Engineer: The target is an anti-sigma factor antagonist, with this sequence: MEEQRSDRFAVTVSVGDRAVDVRAVGEVDIATVGTLRAALWSAPARPVLRLHLAGVRLLSAAGVRAVVAAHLRIRAQGGELVLVEPTPTVLRVLRATGLHRVVPITGADPTQAIGGGIAGRQRPEQPGDLPVALVA

The starting design is a minibinder of 79 residues: SVDLDELLRPDDTKEEMIDKLMRELRKLARENPSARRLVREYMRKLRRFRRLPGEDKEEYRIIFVYAFEDLMEQIERAQ

Backbone model:
């Protein structure tokens, strides 16, 4: 288990057999993004890397760029990057930048998901699961 | 330097985008010898990504633009 930390931002890395869990807490901006980048780039290869964003209050443009660079790297290694539980503020940034169409997002508050904007995750009991199959 | 949003056209194929990026990355490595290793590592990952099956063209542009800008930030900090 690896931890990196500053007064405004901390990241913890937990390595399992099938997934790496990277948990970020605080603010990601130009001054702190190096800590996030280092954690994402040093993580060992697994089928899935989950970046947990529930504790992230701010994700700047520098943070978005670092996440996309990690996505490219992880996909090049044959893995998947998944963004987990972004806060409302962060989800708005992911949607405004288009990253929601590129990297799967899970665990977002459904009230923040307007239309088909959340990549990869919807609740099974939503009308979209069944009616599409019936209409096809 | 280079405006990737203008360089990577909507009509480019994935292959054309990557070829354009490789040209810019080679220039970057020549112009920044201290960053050569970082740039070549990025190029290597980009080649592996090239062979993966399909995200659509706009998703590739998003990935390539933002990832290149992240590399530039890293190079600027290393100086």
């Amino acid at each position: 288990m690896e931890e990196q930390r500053s007064d405004r931002f901390a990241v913890t890395v937990s390595v399992g057999d099938r997934a790496v869990d990277v948990r970020a807490v605080g603010e990601v901006d130009i001054a702190t993004v190096g800590t996030l980048r280092a954690a994402l780039w040093s993580a060992p290869a697994r089928p899935v890397l989950r970046l947990h964003l529930a504790g992230v209050r701010l994700l700047s443009a520098a943070g978005v760029r670092a996440v996309v660079a990690a996505h490219l790297r992880i996909r090049a290694q044959g893995g998947e990057l998944v963004l987990v539980e972004p806060t409302p503020t962060v989800l708005r940034v992911l949607r405004a930048t288009g990253l929601h169409r590129v990297v799967p997002i899970t665990g977002a508050d459904p009230t923040q998901a307007i239309g088909g904007g959340i990549a990869g995750r919807q609740r099974p009991e939503q009308p979209g699961d069944l009616p599409v199959a019936l209409v096809a | 330097s280079v405006d990737l949003d203008e360089l990577l056209r909507p009509d480019d194929t994935k292959e054309e985008m990557i070829d354009k990026l490789m040209r810019e990355l080679r220039k970057l490595a020549r112009e920044n010898p201290s960053a050569r290793r970082l740039v070549r590592e990025y190029m290597r990952k980009l080649r592996r990504f090239r062979r993966l099956p399909g995200e659509d063209k706009e998703e590739y542009r998003i990935i390539f633009v933002y990832a290149f800008e992240d590399l530039m930030e890293q190079i600027e900090r290393a100086q």

How does it sit on the target?

Analyst: Every structure and binding outcome here is computed, not measured. The binder's third helix supplies most of the interface. Its I62, I63, Y66 and A67 cover a largely nonpolar patch that includes target V68, A69 and V102, while its E69, D70 and E73 face an area containing target R37 and R65. The second helix lies alongside, against target L72, R73, R75 and A76. Each variant is compared with the template, meaning the best design so far.

Engineer: Would E73→I in the binder tighten or loosen its grip on the target?

Analyst: Loosen it greatly, the prediction says. E73, on the third helix, touches target I30 and forms salt bridges with target R37 and R65. With isoleucine, no reliable bound arrangement emerges, plausibly because a hydrocarbon side chain cannot pair with either arginine.

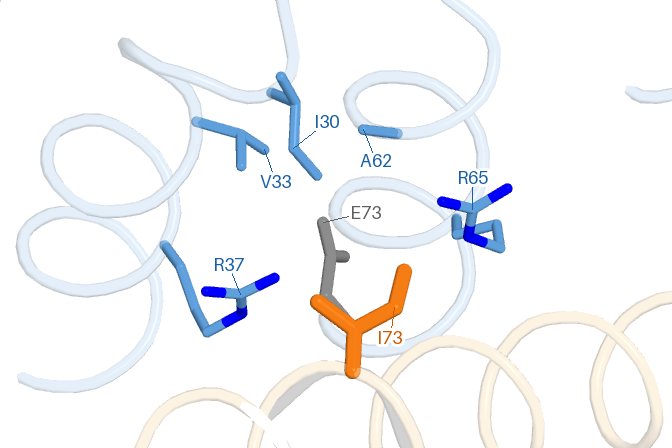
E73→I near target I30, R37 and R65, with the old side chain gray, the new one orange and target residues blue. Here and below, any dashes link polar atoms that lie close in one sampled model; the text goes by what most predictions agree on, which may be fewer bonds.

Engineer: Explain whether the R48→W variant gains or loses affinity compared with the template.

Analyst: It loses a great deal of predicted affinity. R48, on the second helix, rests against target A76, and the tryptophan variant cannot be placed with confidence. The rigid ring or the lost charge may be responsible.

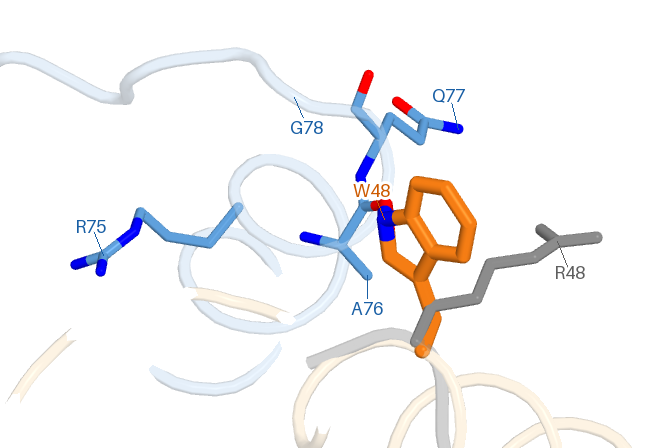
R48→W beside target R75, A76 and Q77.

Engineer: Could E73→W cost the binder some of its grip?

Analyst: Yes, the modelled grip loosens sharply, and the binder's position becomes uncertain. Like isoleucine, tryptophan cannot reproduce the salt bridges to target R37 and R65, and a larger nonpolar surface apparently does not compensate.

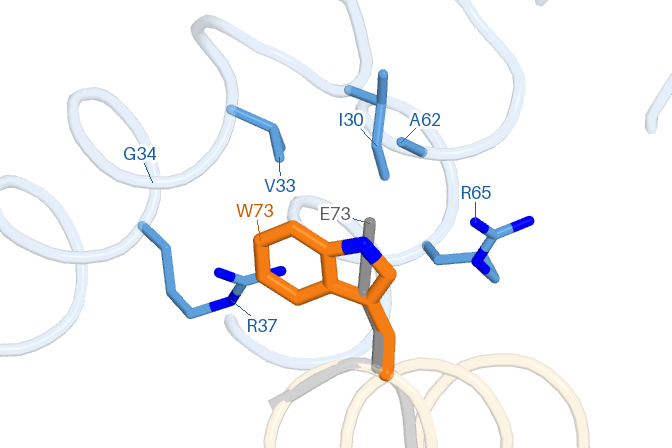
E73→W with target I30, R37 and R65.

Engineer: What does E59→R do to binding?

Analyst: It strengthens predicted binding greatly, and this variant becomes the template. E59, on the third helix, lies against target R101 and V102. Arginine keeps the V102 contact and donates a hydrogen bond to the backbone of R101. Charge alone would argue against this pairing, but the long side chain's reach to the backbone may matter more.

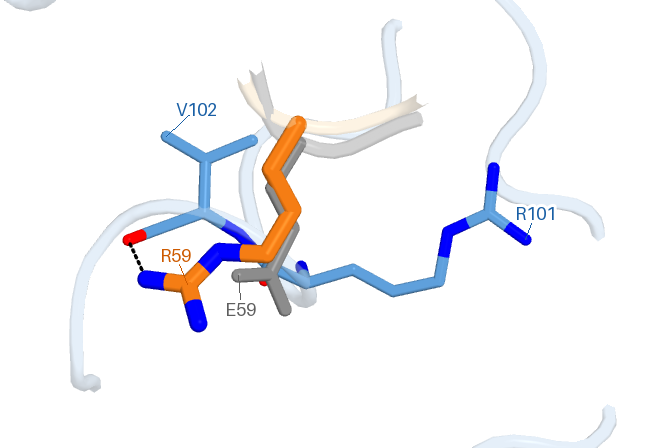
E59→R next to target R101 and V102.

Engineer: Is the Q74→E variant better, worse or the same as the template?

Analyst: Far worse, as computed. Q74, late in the third helix, leans on target R37. Glutamate might seem a natural partner for that arginine, yet the variant has no dependable docked position. The contacts do not explain why.

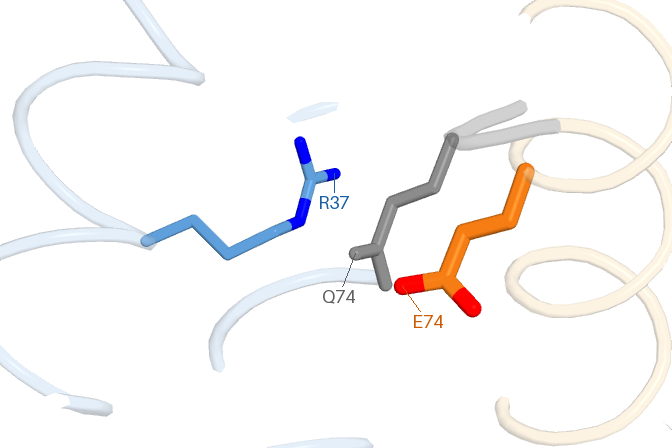
Q74→E beside target R37.

Engineer: Relative to the template, would E58→Q be expected to raise or lower binding?

Analyst: Neither; predicted binding is about unchanged, so E58 stays. This third-helix residue only grazes target R101 and L130, and glutamine grazes just R101. Neutralizing such a peripheral side chain seems to matter little.

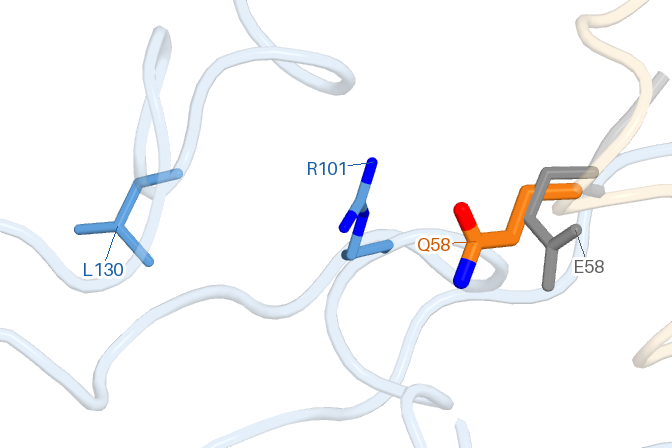
E58→Q with target R101 and L130.

Engineer: Would E69→D tighten or loosen the grip?

Analyst: Loosen it severely, in the model. E69, on the third helix, lies along target R65, and the aspartate variant finds no convincing fit. The charge is the same but the side chain is one carbon shorter, which suggests that reach matters. Aspartate is also less favorable in a helix.

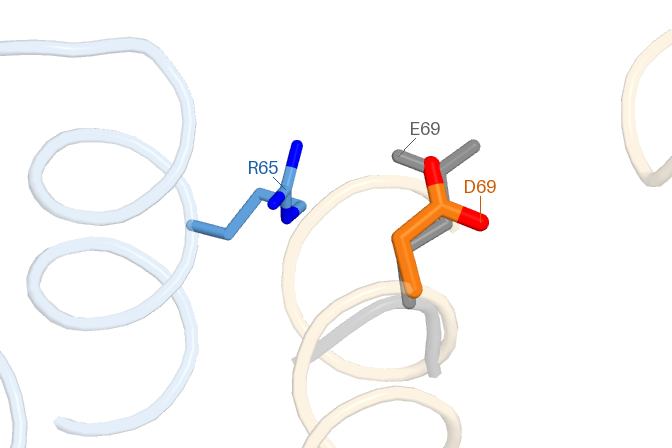
E69→D next to target R65.

Engineer: Does the I63→L variant gain or lose affinity?

Analyst: It loses heavily in computed affinity. I63, in the middle of the binding face, nestles among target V68, H71, L72 and V102. With leucine, the complex is no longer confidently predicted. The two are equal in size but branch differently, so this pocket probably selects for shape.

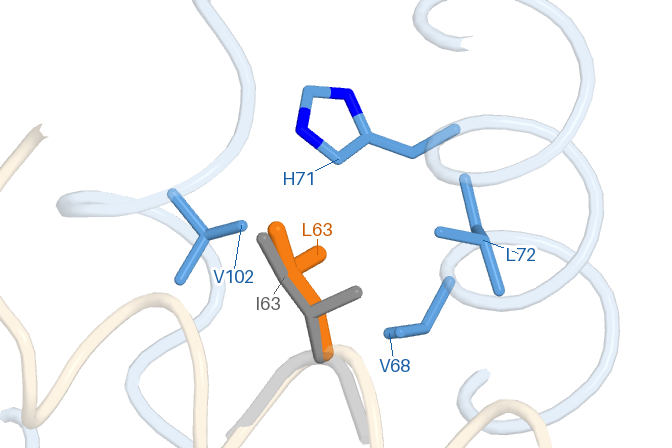
I63→L among target V68, H71, L72 and V102.

Engineer: Could Y66→M cost the binder some grip?

Analyst: Yes, the predicted grip is much looser. Y66, a helical turn beyond binder I63, presses against target R65, V68 and L99. Methionine leaves the binding mode unresolved, perhaps because a slim, flexible chain cannot stand in for a broad ring.

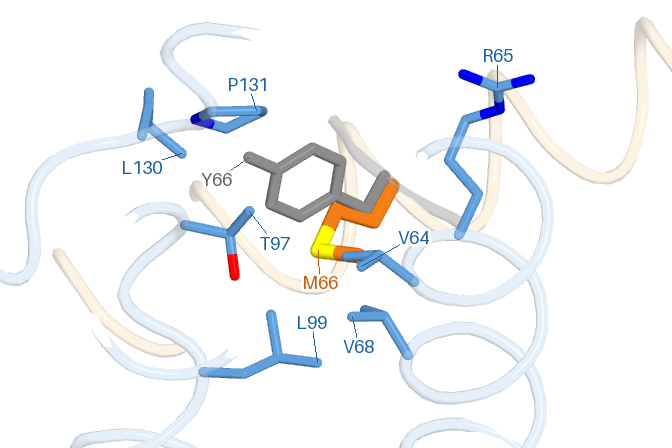
Y66→M with target V64, R65, V68, T97 and L99.

Engineer: What does D70→Y do to binding?

Analyst: It weakens modelled binding drastically. D70, on the third helix, forms a salt bridge with target R37 and fits against target R65, A66 and A69. The tyrosine variant has no trustworthy placement. It gives up the charge and probably crowds a space suited to a short side chain.

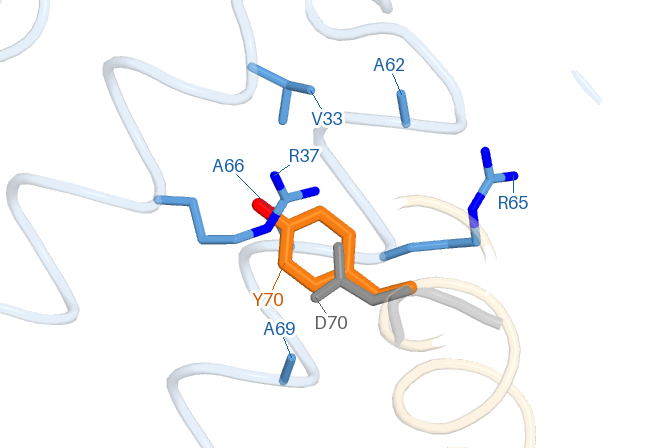
D70→Y amid target R37, R65, A66 and A69.

Engineer: Is E58→R better, worse or the same for binding?

Analyst: Better, by prediction, and it joins R59 in the template. Glutamate brushes target R101 and L130, whereas arginine makes no lasting contact, so direct contacts do not explain the gain. Since neutral glutamine changes little, the positive charge may act at longer range or within the binder.

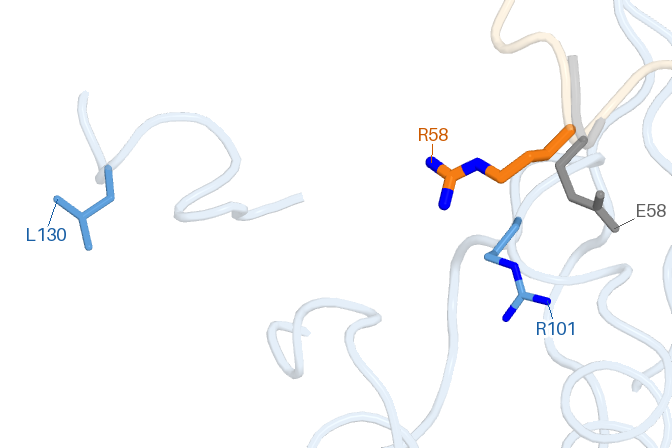
E58→R with target R101 and L130.

Engineer: Would Y66→R be expected to raise or lower binding?

Analyst: Lower it, by a wide predicted margin. In this template, Y66 contacts target V64, R65, V68 and L99 and hydrogen bonds to the backbone of target T97. Arginine yields no credible complex, possibly because it brings positive charge into a mostly nonpolar site beside target R65.

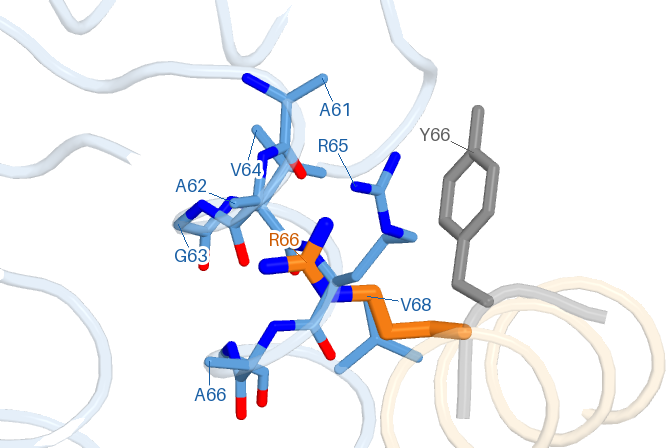
Y66→R near target V64, R65 and V68.

Engineer: Would L52→S tighten or loosen the grip?

Analyst: Neither, likely; the computed grip is similar, and L52 stays. This loop leucine rests on target R75, which serine only skims. Elsewhere, binder E55 gains a hydrogen bond to target H71 and binder F64 meets target L72, while binder K45 and D70 lose touch with target A76 and A66, respectively. These shifts may cancel out.

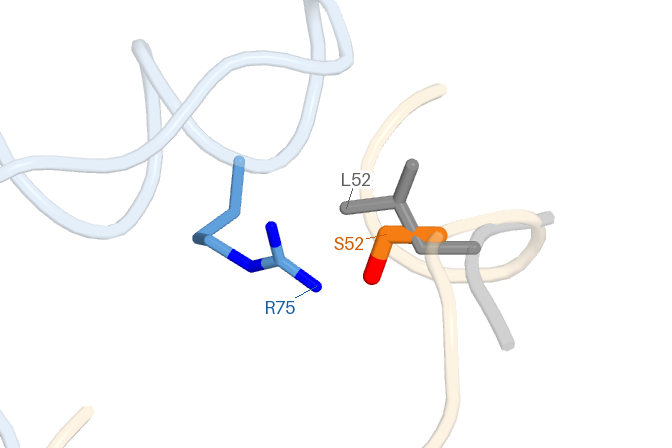
L52→S beside target R75.

Engineer: Explain whether the K45→N variant gains or loses affinity.

Analyst: It gains a great deal of predicted affinity and becomes the template. Both side chains touch target R73 and A76 from the second helix, and binder Y66 now also settles against target T97. Removing a positive charge beside target R73 may relieve repulsion, though the local contacts do not establish that.

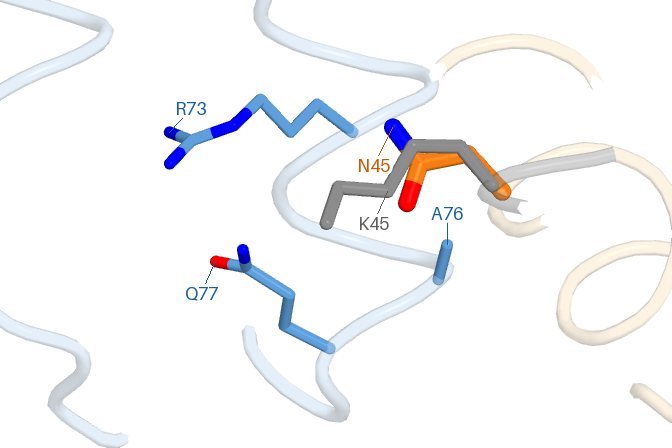
K45→N near target R73, A76 and Q77.

Engineer: Could E73→K cost the binder some of its grip?

Analyst: Yes, the modelled grip loosens. Lysine loses the contact with target I30 and the salt bridges to target R37 and R65, and lies against the like-charged R65. Binder E69 and D70 also part from target R65 and A66, respectively, although binder Y66 picks up target L134. As with isoleucine and tryptophan, the missing negative charge is the likely cause.

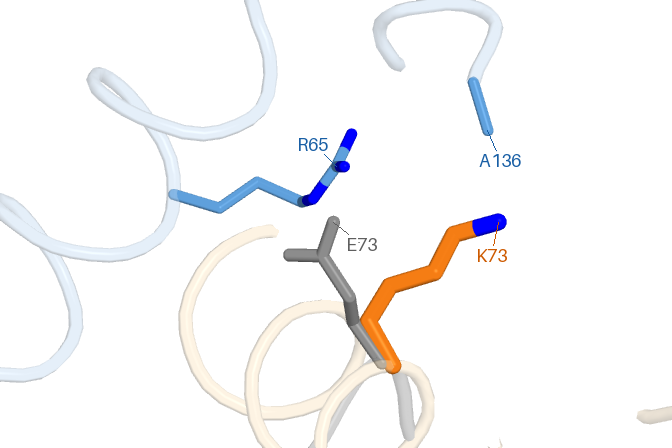
E73→K with target R65 and A136.

Engineer: What does E41→D do to binding?

Analyst: Nothing notable; predicted binding holds steady, and the template keeps E41. This second-helix glutamate forms a salt bridge with target R73, while the shorter aspartate has no persistent partner on the target. That bridge therefore appears dispensable.

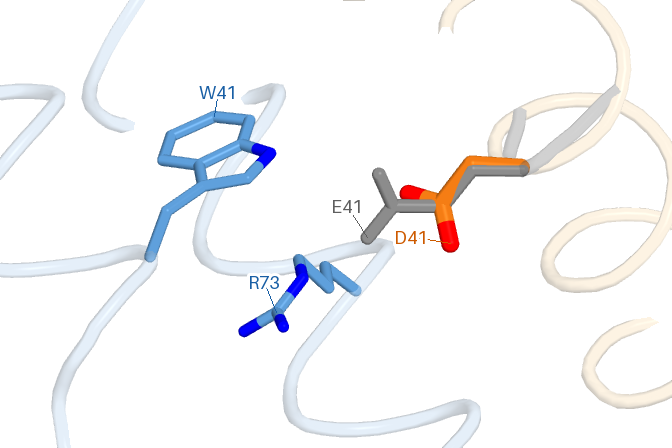
E41→D near target W41 and R73.

Engineer: Is the R48→F variant better, worse or the same as the template?

Analyst: Far worse, according to the model. Arginine sits against target A76, but with phenylalanine the binder shifts and the ring only brushes target A69 and L72. Binder N45, L46 and L52 lose their respective contacts with target R73, L72 and R75. Together with the tryptophan result, this suggests that arginine helps seat the second helix in a way aromatic rings do not.

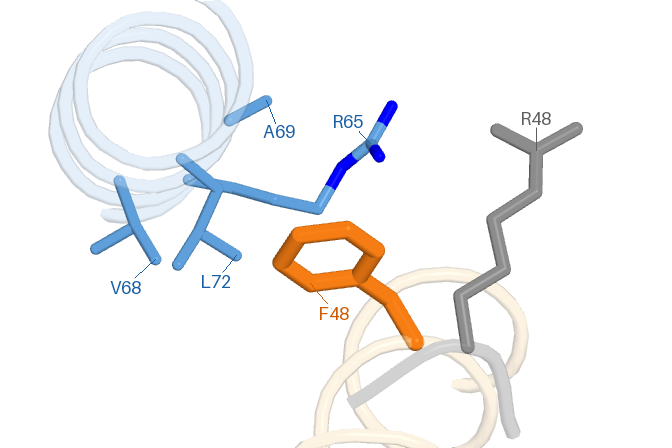
R48→F with target R65, V68, A69 and L72.

Engineer: Relative to the template, would Y66→W raise or lower binding?

Analyst: It is expected to lower it. Tryptophan keeps the contacts with target V64, R65, V68 and T97, but loses target L99 and the hydrogen bond to the T97 backbone. Alongside methionine and arginine, it suggests that a ring helps here and that tyrosine's shape and hydroxyl fit best.

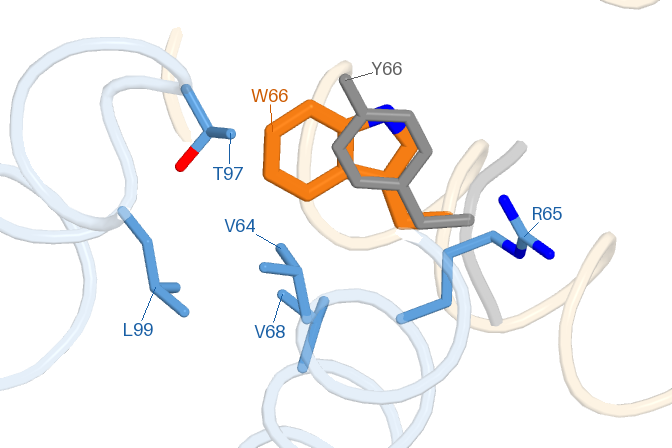
Y66→W among target V64, R65, V68, T97 and L99.

Engineer: Would Y42→W tighten or loosen the grip?

Analyst: Neither, likely; the predicted grip is about the same, so Y42 stays. In this template the second-helix tyrosine has no stable contact with the target. Tryptophan reaches target L72, and binder A67 gains contact with target V68 and L72, so extra contact need not improve a design.

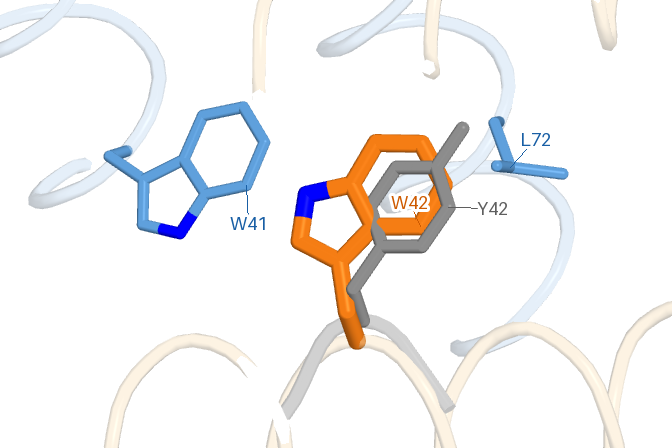
Y42→W beside target W41 and L72.

Engineer: Which design is best overall?

Analyst: The one carrying E59→R, E58→R and K45→N. It has a confidently modelled interface and is predicted to bind far better than the start. Its sequence is: SVDLDELLRPDDTKEEMIDKLMRELRKLARENPSARRLVREYMRNLRRFRRLPGEDKRRYRIIFVYAFEDLMEQIERAQ

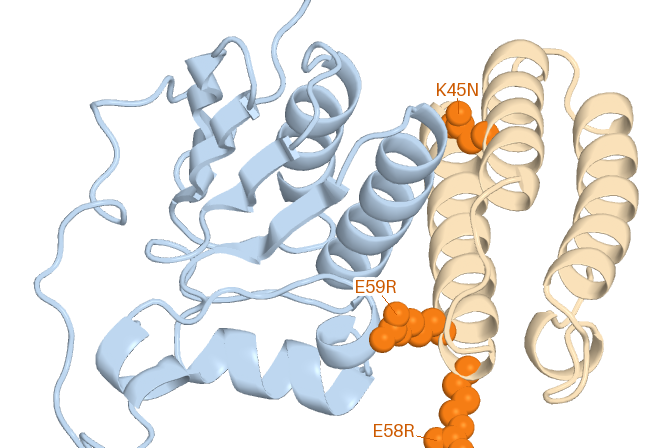
The whole final complex, with the target pale blue, the binder pale orange and the side chains from K45→N, E58→R and E59→R as orange spheres.

Engineer: What does this target want from a binder?

Analyst: The predictions favor a third helix that matches both shape and charge. Its center needs isoleucine at 63 for the pocket formed by target V68, H71, L72 and V102, and tyrosine at 66 to cover target V68 and L99 and reach the backbone of T97. Toward target R37 and R65, they favor binder E69, D70 and E73, with neutral glutamine at 74.

At the other end of that helix, they prefer arginine at 59, which bonds to the backbone of target R101, and at 58, for less clear reasons. On the second helix, they favor asparagine over lysine at 45 and arginine at 48. Binder positions 41, 42 and 52 tolerate the replacements tried.

The predictions argue against removing the acids at 70 and 73, adding one at 74, putting an aromatic ring at 48 or exchanging the tyrosine at 66. Even replacements as conservative as I63→L and E69→D carry a large predicted cost.